User: A binder for this site has to cover greasy side chains on a sheet while accommodating the charged and polar groups beside them. The target is the CRISPR-associated endoribonuclease Cas2 from Bacillales, and the binder is a helical miniprotein of 94 residues.

Target: MRLIVMFDLPVQSSADQRNYRKFKKFLHINGYSMVQYSIYSKIVMNHSALQFQKKKLQVNLPTKGHITSLLVTEKQFANMEQHNRPVRQEEQIDTVERTIEL

Starting binder: HHKAKIARRRARTRRKRDRAMELASQLAKVANAGDDPAEFKRLLGQIIQLFRQLFKIVREMEADPHADPADIQDTSDFIDSMGDFLRLIQEFAS

Backbone model:
Amino acid sequence: MRLIVMFDLPVQSSADQRNYRKFKKFLHINGYSMVQYSIYSKIVMNHSALQFQKKKLQVNLPTKGHITSLLVTEKQFANMEQHNRPVRQEEQIDTVERTIEL
Amino acid sequence: HHKAKIARRRARTRRKRDRAMELASQLAKVANAGDDPAEFKRLLGQIIQLFRQLFKIVREMEADPHADPADIQDTSDFIDSMGDFLRLIQEFAS
């Protein structure tokens, strides 16, 4: 299963920008991968892991802005990537580089 | 007066983005329950209307020499991200 998270946070003030960076860092530390601007995904293995992640999202939510989430199957996620974005399997699909960036 | 116009446009944009996010959360819940196709269609229609309004604001800013380019980029990024999120929800519901 994948938890898809979309957020919209204000970035007008310096405090807003700090909150934005802090929230992105929280997502990266917790193993979320960026799908595109403001959309992140994480593989969750079971219902307990899902509930744990939902609680962590709520606790780390900035006071301004919005977050929404959608739970999808791996099949649904794969179908969505195939139709919405070109996905090429390259010899350089190196999860280590992507993990380091995250 | 330029500052006041920019501030009013930012406030309009923020309200519409907030409303779109609220509706997207409701849409995701309805899609996940899978038992109310009429409500799904109604919510999606409201989000599409907010998209049209946000696109109109982007065009207004593009035509305004006093507009902050960061506002144009930020609003455009939101529209693109929400569009992708809606496609994910529609794939889930189908």

How do they meet?

Reply: All structures and binding effects here are predictions, since none of these binders has been made or assayed. Binder helices 1 and 3 lie across the target's strands, with helix 3 also reaching a neighbouring helix.

User: What does D18Q do? Binder Asp18, in helix 1, hydrogen-bonds to target His66 and sits near the like charge of target Asp8.

Reply: The mutant ranks far worse, so the starting design remains the running best. No reliable bound arrangement emerges, leaving no contacts to explain the result. The longer side chain may fit poorly here.

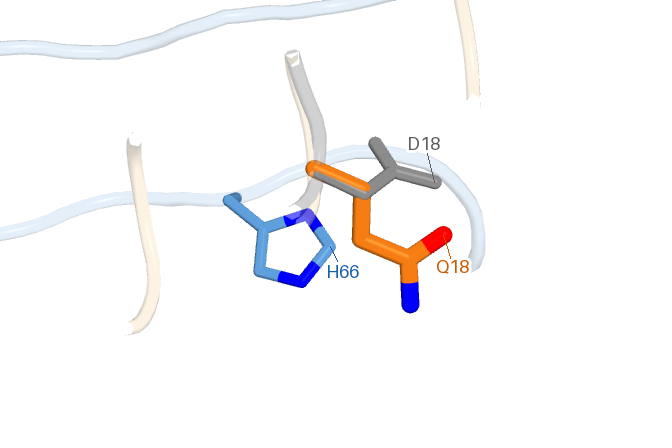
D18Q overlaid on the earlier pose near target His66, with the old side chain gray, the new one orange and target residues blue. The close-ups each come from a single predicted structure, whose polar contacts are dashed; the text counts only contacts that most of the models share.

User: What about D77Q, where binder Asp77 in helix 3 rests against target Tyr37?

Reply: The predicted effect is strongly positive, and this mutant becomes the running best. Gln77 still rests on Tyr37, while binder Phe55 and Ile89 gain contacts with target Ile93 and Leu70, respectively. A neutral amide probably costs less than a carboxylate to shield from water against an aromatic ring.

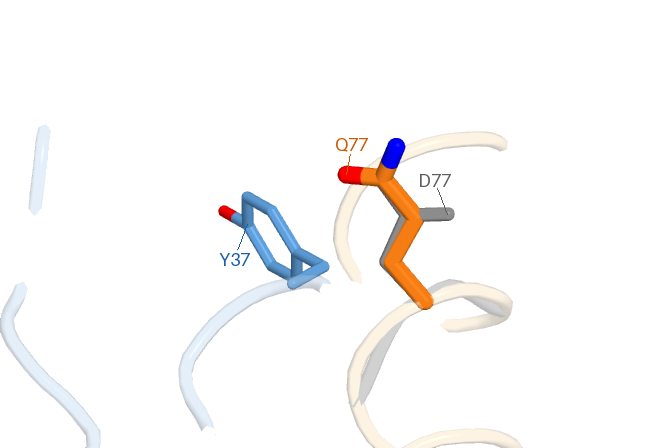
D77Q beside target Tyr37, with the old binder overlaid on the new pose.

User: And D18S? Binder Asp18 still lies against target His66, close to target Asp8.

Reply: It is predicted to be harmless but brings no gain, so Asp18 stays. Serine hydrogen-bonds to His66, while binder Arg14 loses its salt bridge to Asp8. Taken with the glutamine mutant, this suggests that short length matters more here than charge, though the two changes have different backgrounds.

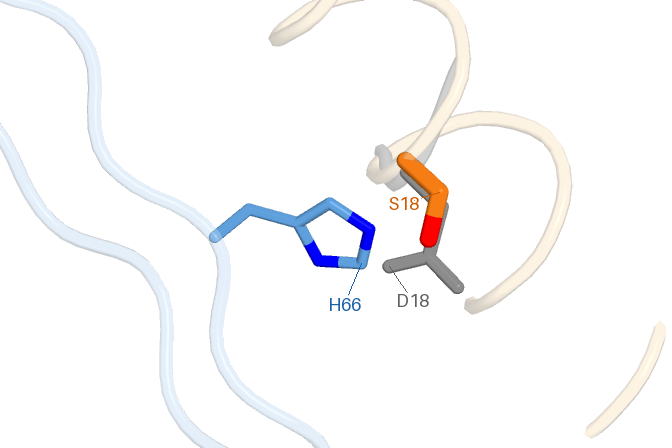
D18S beside target His66.

User: Binder Ser25 in helix 1 hydrogen-bonds to target Thr68 and the backbone of target Ile67. How does S25Y fare?

Reply: It is predicted to destabilize the complex greatly and is dropped. Tyrosine leans on Thr68 without either hydrogen bond, and binder Phe85 loses touch with target Ser69, although helix 2 gains contacts. The ring is probably too bulky for a spot where a small hydroxyl can reach the strand.

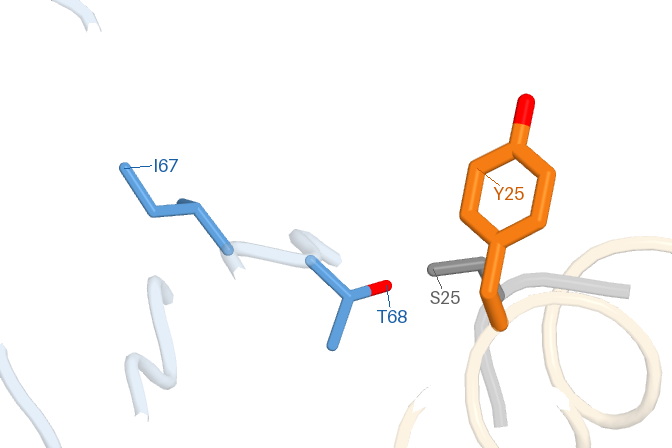
S25Y with target Ile67 and Thr68.

User: What happens with Q90E, where binder Gln90 in helix 3 touches target Thr99?

Reply: The mutant ranks about level with the running best, which keeps Gln90. Glutamate maintains the contact, and binder Phe51 picks up target Ile93. The similar shape seems sufficient, with or without a charge.

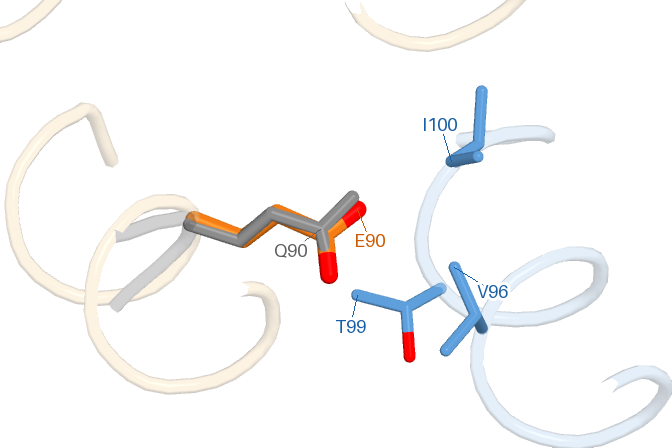
Q90E with target Val96, Thr99 and Ile100.

User: Binder Met21 in helix 1 nestles among target Met6, Phe7, Asp8, His66 and Ile67. What does M21R do?

Reply: It is predicted to be very harmful, and Met21 stays. The mutant has no dependable placement on the target, so its contacts are unknown. Putting a charged group into this largely nonpolar patch plausibly costs more than pairing with Asp8 could repay.

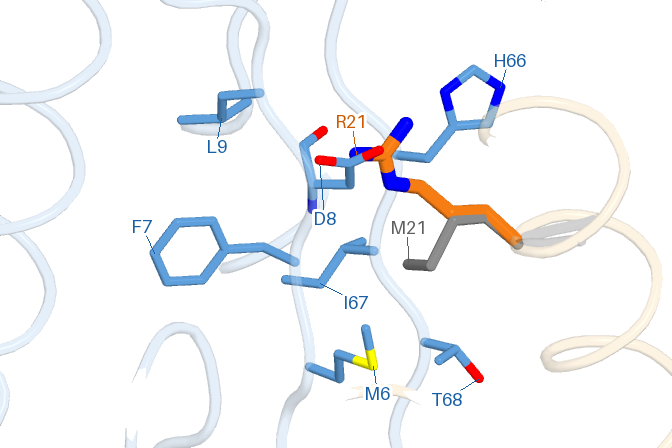
M21R overlaid on the earlier pose, with target Met6, Phe7, Asp8, His66 and Ile67.

User: And R17K? Binder Arg17, also in helix 1, forms a salt bridge with target Asp8.

Reply: The predicted effect is strongly negative, so Arg17 is retained. Lysine forms the salt bridge too, so the contacts alone do not explain the drop. Arginine's longer reach and flat, branched tip may offer a hydrogen-bonding geometry that lysine cannot match.

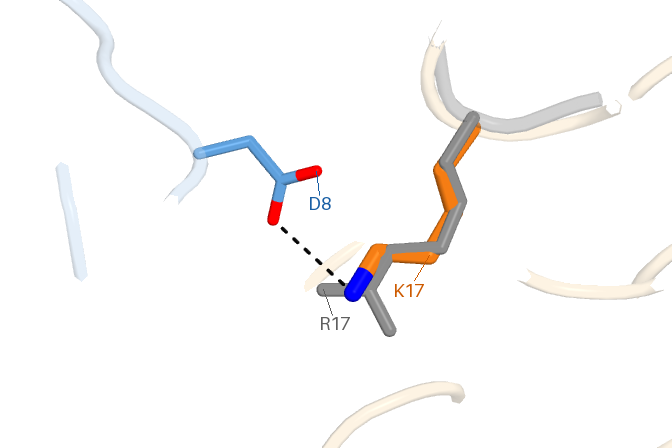
R17K beside target Asp8.

User: In helix 2, binder Arg52 forms a salt bridge with target Glu97. How does R52H compare?

Reply: It ranks about the same, and the running best is unchanged. Histidine hydrogen-bonds to Glu97, which suggests that a full charge pair is unnecessary here.

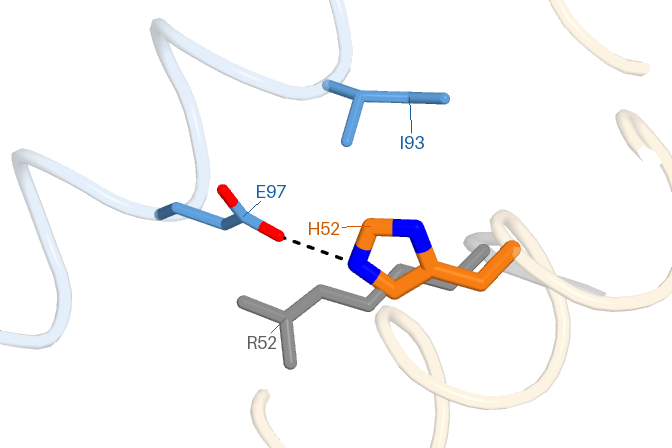
R52H with target Ile93 and Glu97.

User: What about D84Y? Binder Asp84 in helix 3 touches target Gln36 and hydrogen-bonds to it.

Reply: This change is predicted to be helpful and enters the running best. Tyr84 lies against target Val35, Gln36, Ile39, Met80 and Asn84 and hydrogen-bonds to target Glu81, while binder Arg87 also reaches Met80. The gain could come from the broader packing, from removing a negative charge near Glu81, or from both.

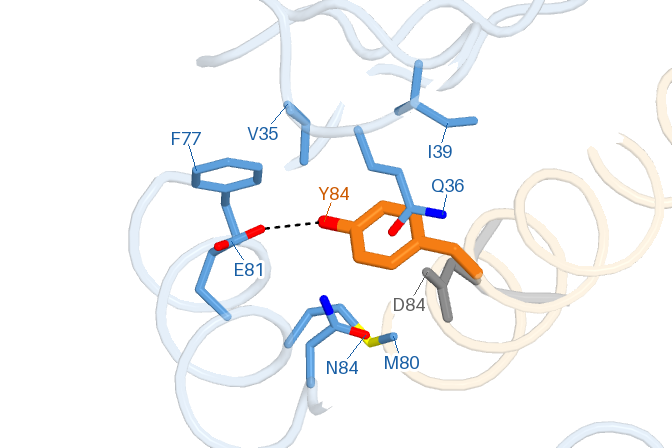
D84Y among target Val35, Gln36, Ile39, Met80, Glu81 and Asn84.

User: Near the end of helix 3, binder Phe92 contacts target Leu70 and Gln76. What does F92V do?

Reply: It is predicted to stabilize the complex and is carried forward. Valine keeps both partners and adds target Val72, and binder Asn32 now touches target Leu71 and hydrogen-bonds to its backbone. The smaller hydrophobic side chain may let the binder settle closer to this strand.

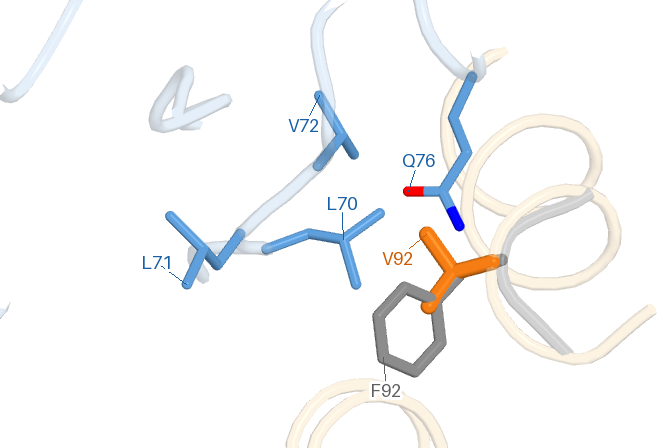
F92V with target Leu70, Leu71, Val72 and Gln76.

User: And F55K, where binder Phe55 in helix 2 lies against target Gln89, Glu90 and Ile93?

Reply: The predicted effect is neutral, and Phe55 stays. Lysine keeps only the Ile93 contact, and binder Gln90 parts from target Thr99. The ring's wider coverage apparently contributes little.

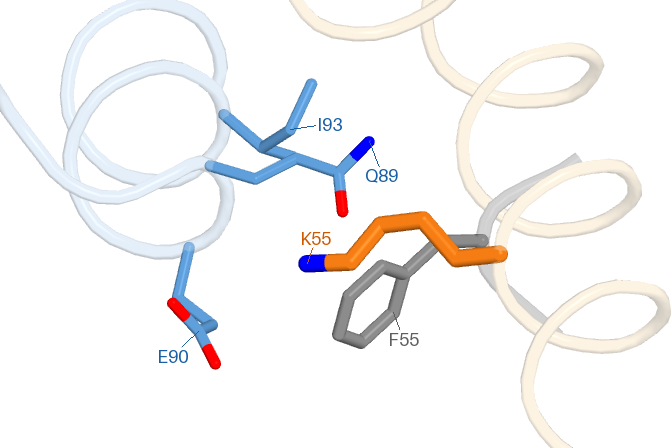
F55K with target Gln89, Glu90 and Ile93.

User: Binder Glu91 in helix 3 touches target Gln76 and hydrogen-bonds to target Asn79. How does E91D fare?

Reply: It is predicted to be harmless, though it is not adopted. The shorter aspartate only grazes Gln76. Binder Val92 also loses Gln76, and a backbone hydrogen bond between binder Asp80 and target Gln92 disappears, so these contacts seem dispensable.

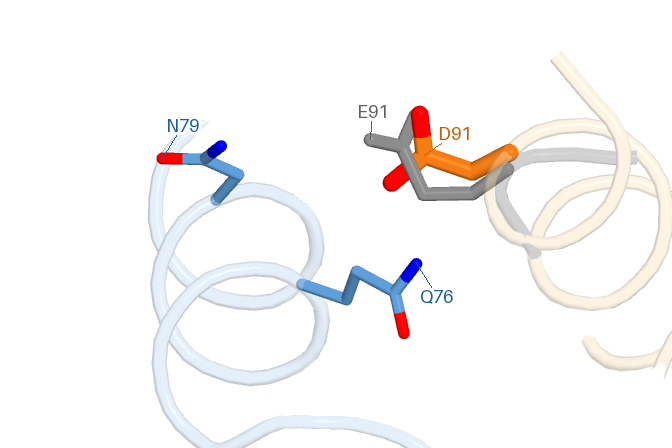
E91D with target Gln76 and Asn79.

User: What about R52Y, replacing the binder arginine that pairs with target Glu97?

Reply: The mutant ranks no better or worse, so Arg52 remains. Tyrosine makes no lasting contact with the target. Together with the histidine mutant, this implies that the interface depends little on this position.

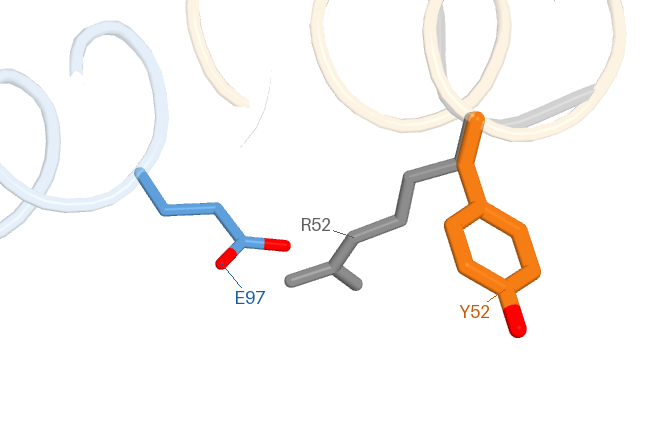
R52Y with target Glu97.

User: Binder Tyr84 spans target Val35, Gln36, Ile39, Met80 and Asn84 and hydrogen-bonds to target Glu81. What does Y84S do?

Reply: The ranking hardly moves, and the running best keeps Tyr84. Serine hydrogen-bonds to target Gln36 and Asn84, and binder Glu91 settles against target Asn79. Since so small a residue matches tyrosine, the earlier gain may owe more to losing aspartate than to adding a ring, although serine's hydrogen bonds could be compensating.

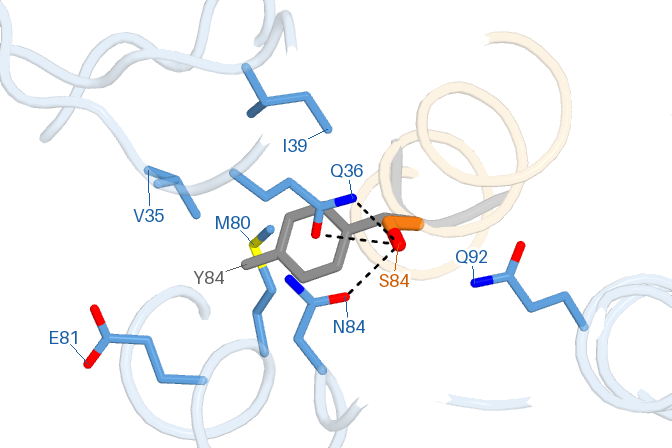
Y84S among target Val35, Gln36, Ile39, Met80, Glu81 and Asn84.

User: And S81A? Binder Ser81 in helix 3 hydrogen-bonds to the backbone of target Tyr37 and touches target Ile39.

Reply: The change is predicted to be neither helpful nor harmful, so Ser81 stays. Alanine sits against target Met6 and Ile39, while the backbone hydrogen bond between binder Asp80 and target Gln92 is lost. Nonpolar contact may make up for the missing hydroxyl.

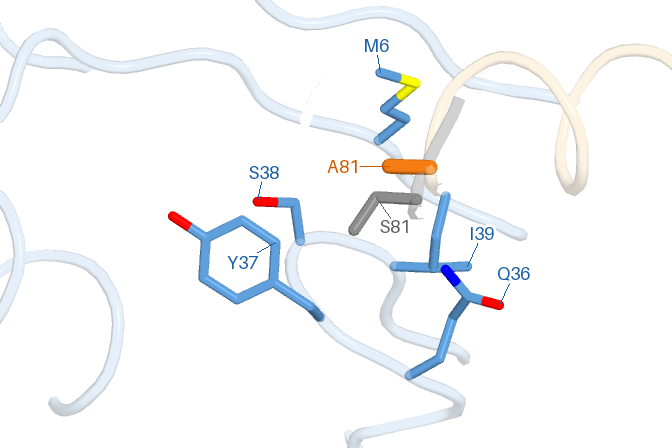
S81A with target Met6, Tyr37 and Ile39.

User: Binder Ile89 in helix 3 rests on target Leu70. How does I89K compare?

Reply: It ranks far worse and is set aside. Lysine still reaches Leu70, and a backbone hydrogen bond appears between binder Ser25 and target Thr68. The one between binder Asp80 and target Gln92 is lost, but harmless changes lose it too. The likelier cause is the cost of burying a charge against leucine.

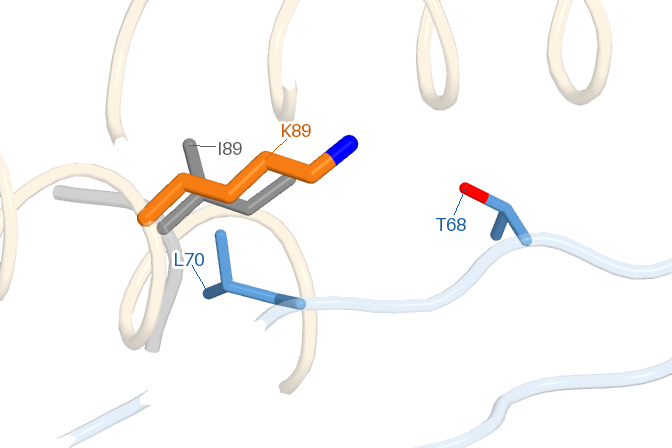
I89K with target Thr68 and Leu70.

User: Which design ranks best overall?

Reply: The one carrying D77Q, D84Y and F92V. It ranks far better than the start, and its interface is predicted with confidence.

Its sequence: HHKAKIARRRARTRRKRDRAMELASQLAKVANAGDDPAEFKRLLGQIIQLFRQLFKIVREMEADPHADPADIQDTSQFIDSMGYFLRLIQEVAS

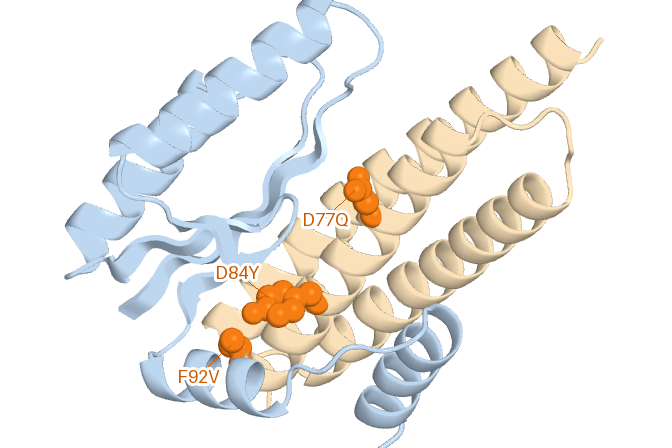
The whole final complex, with the target pale blue, the binder pale orange and the side chains that differ from the start as orange spheres.

User: What does this target want from a binder?

Reply: The predictions favor a nonpolar core over the target's strands, with binder Met21 by target Met6, and binder Ile89 and a compact Val92 on target Leu70. Binder Phe78, Met82, Phe85 and Leu88 fill out that modelled surface, though no mutant tests them. In binder helix 1, they favor arginine at 17 facing target Asp8, a short polar residue at 18 beside target His66, and a small hydrogen-bonding residue at 25 against target Thr68. In helix 3, they prefer neutral residues to aspartate at 77 and 84: glutamine at the first, and tyrosine or serine at the second.

Binder positions 52, 55, 81, 90 and 91 tolerate the changes tried. The choices predicted to weaken binding most are a positive charge at 21 or 89, a bulky ring at 25, glutamine at 18 and lysine at 17.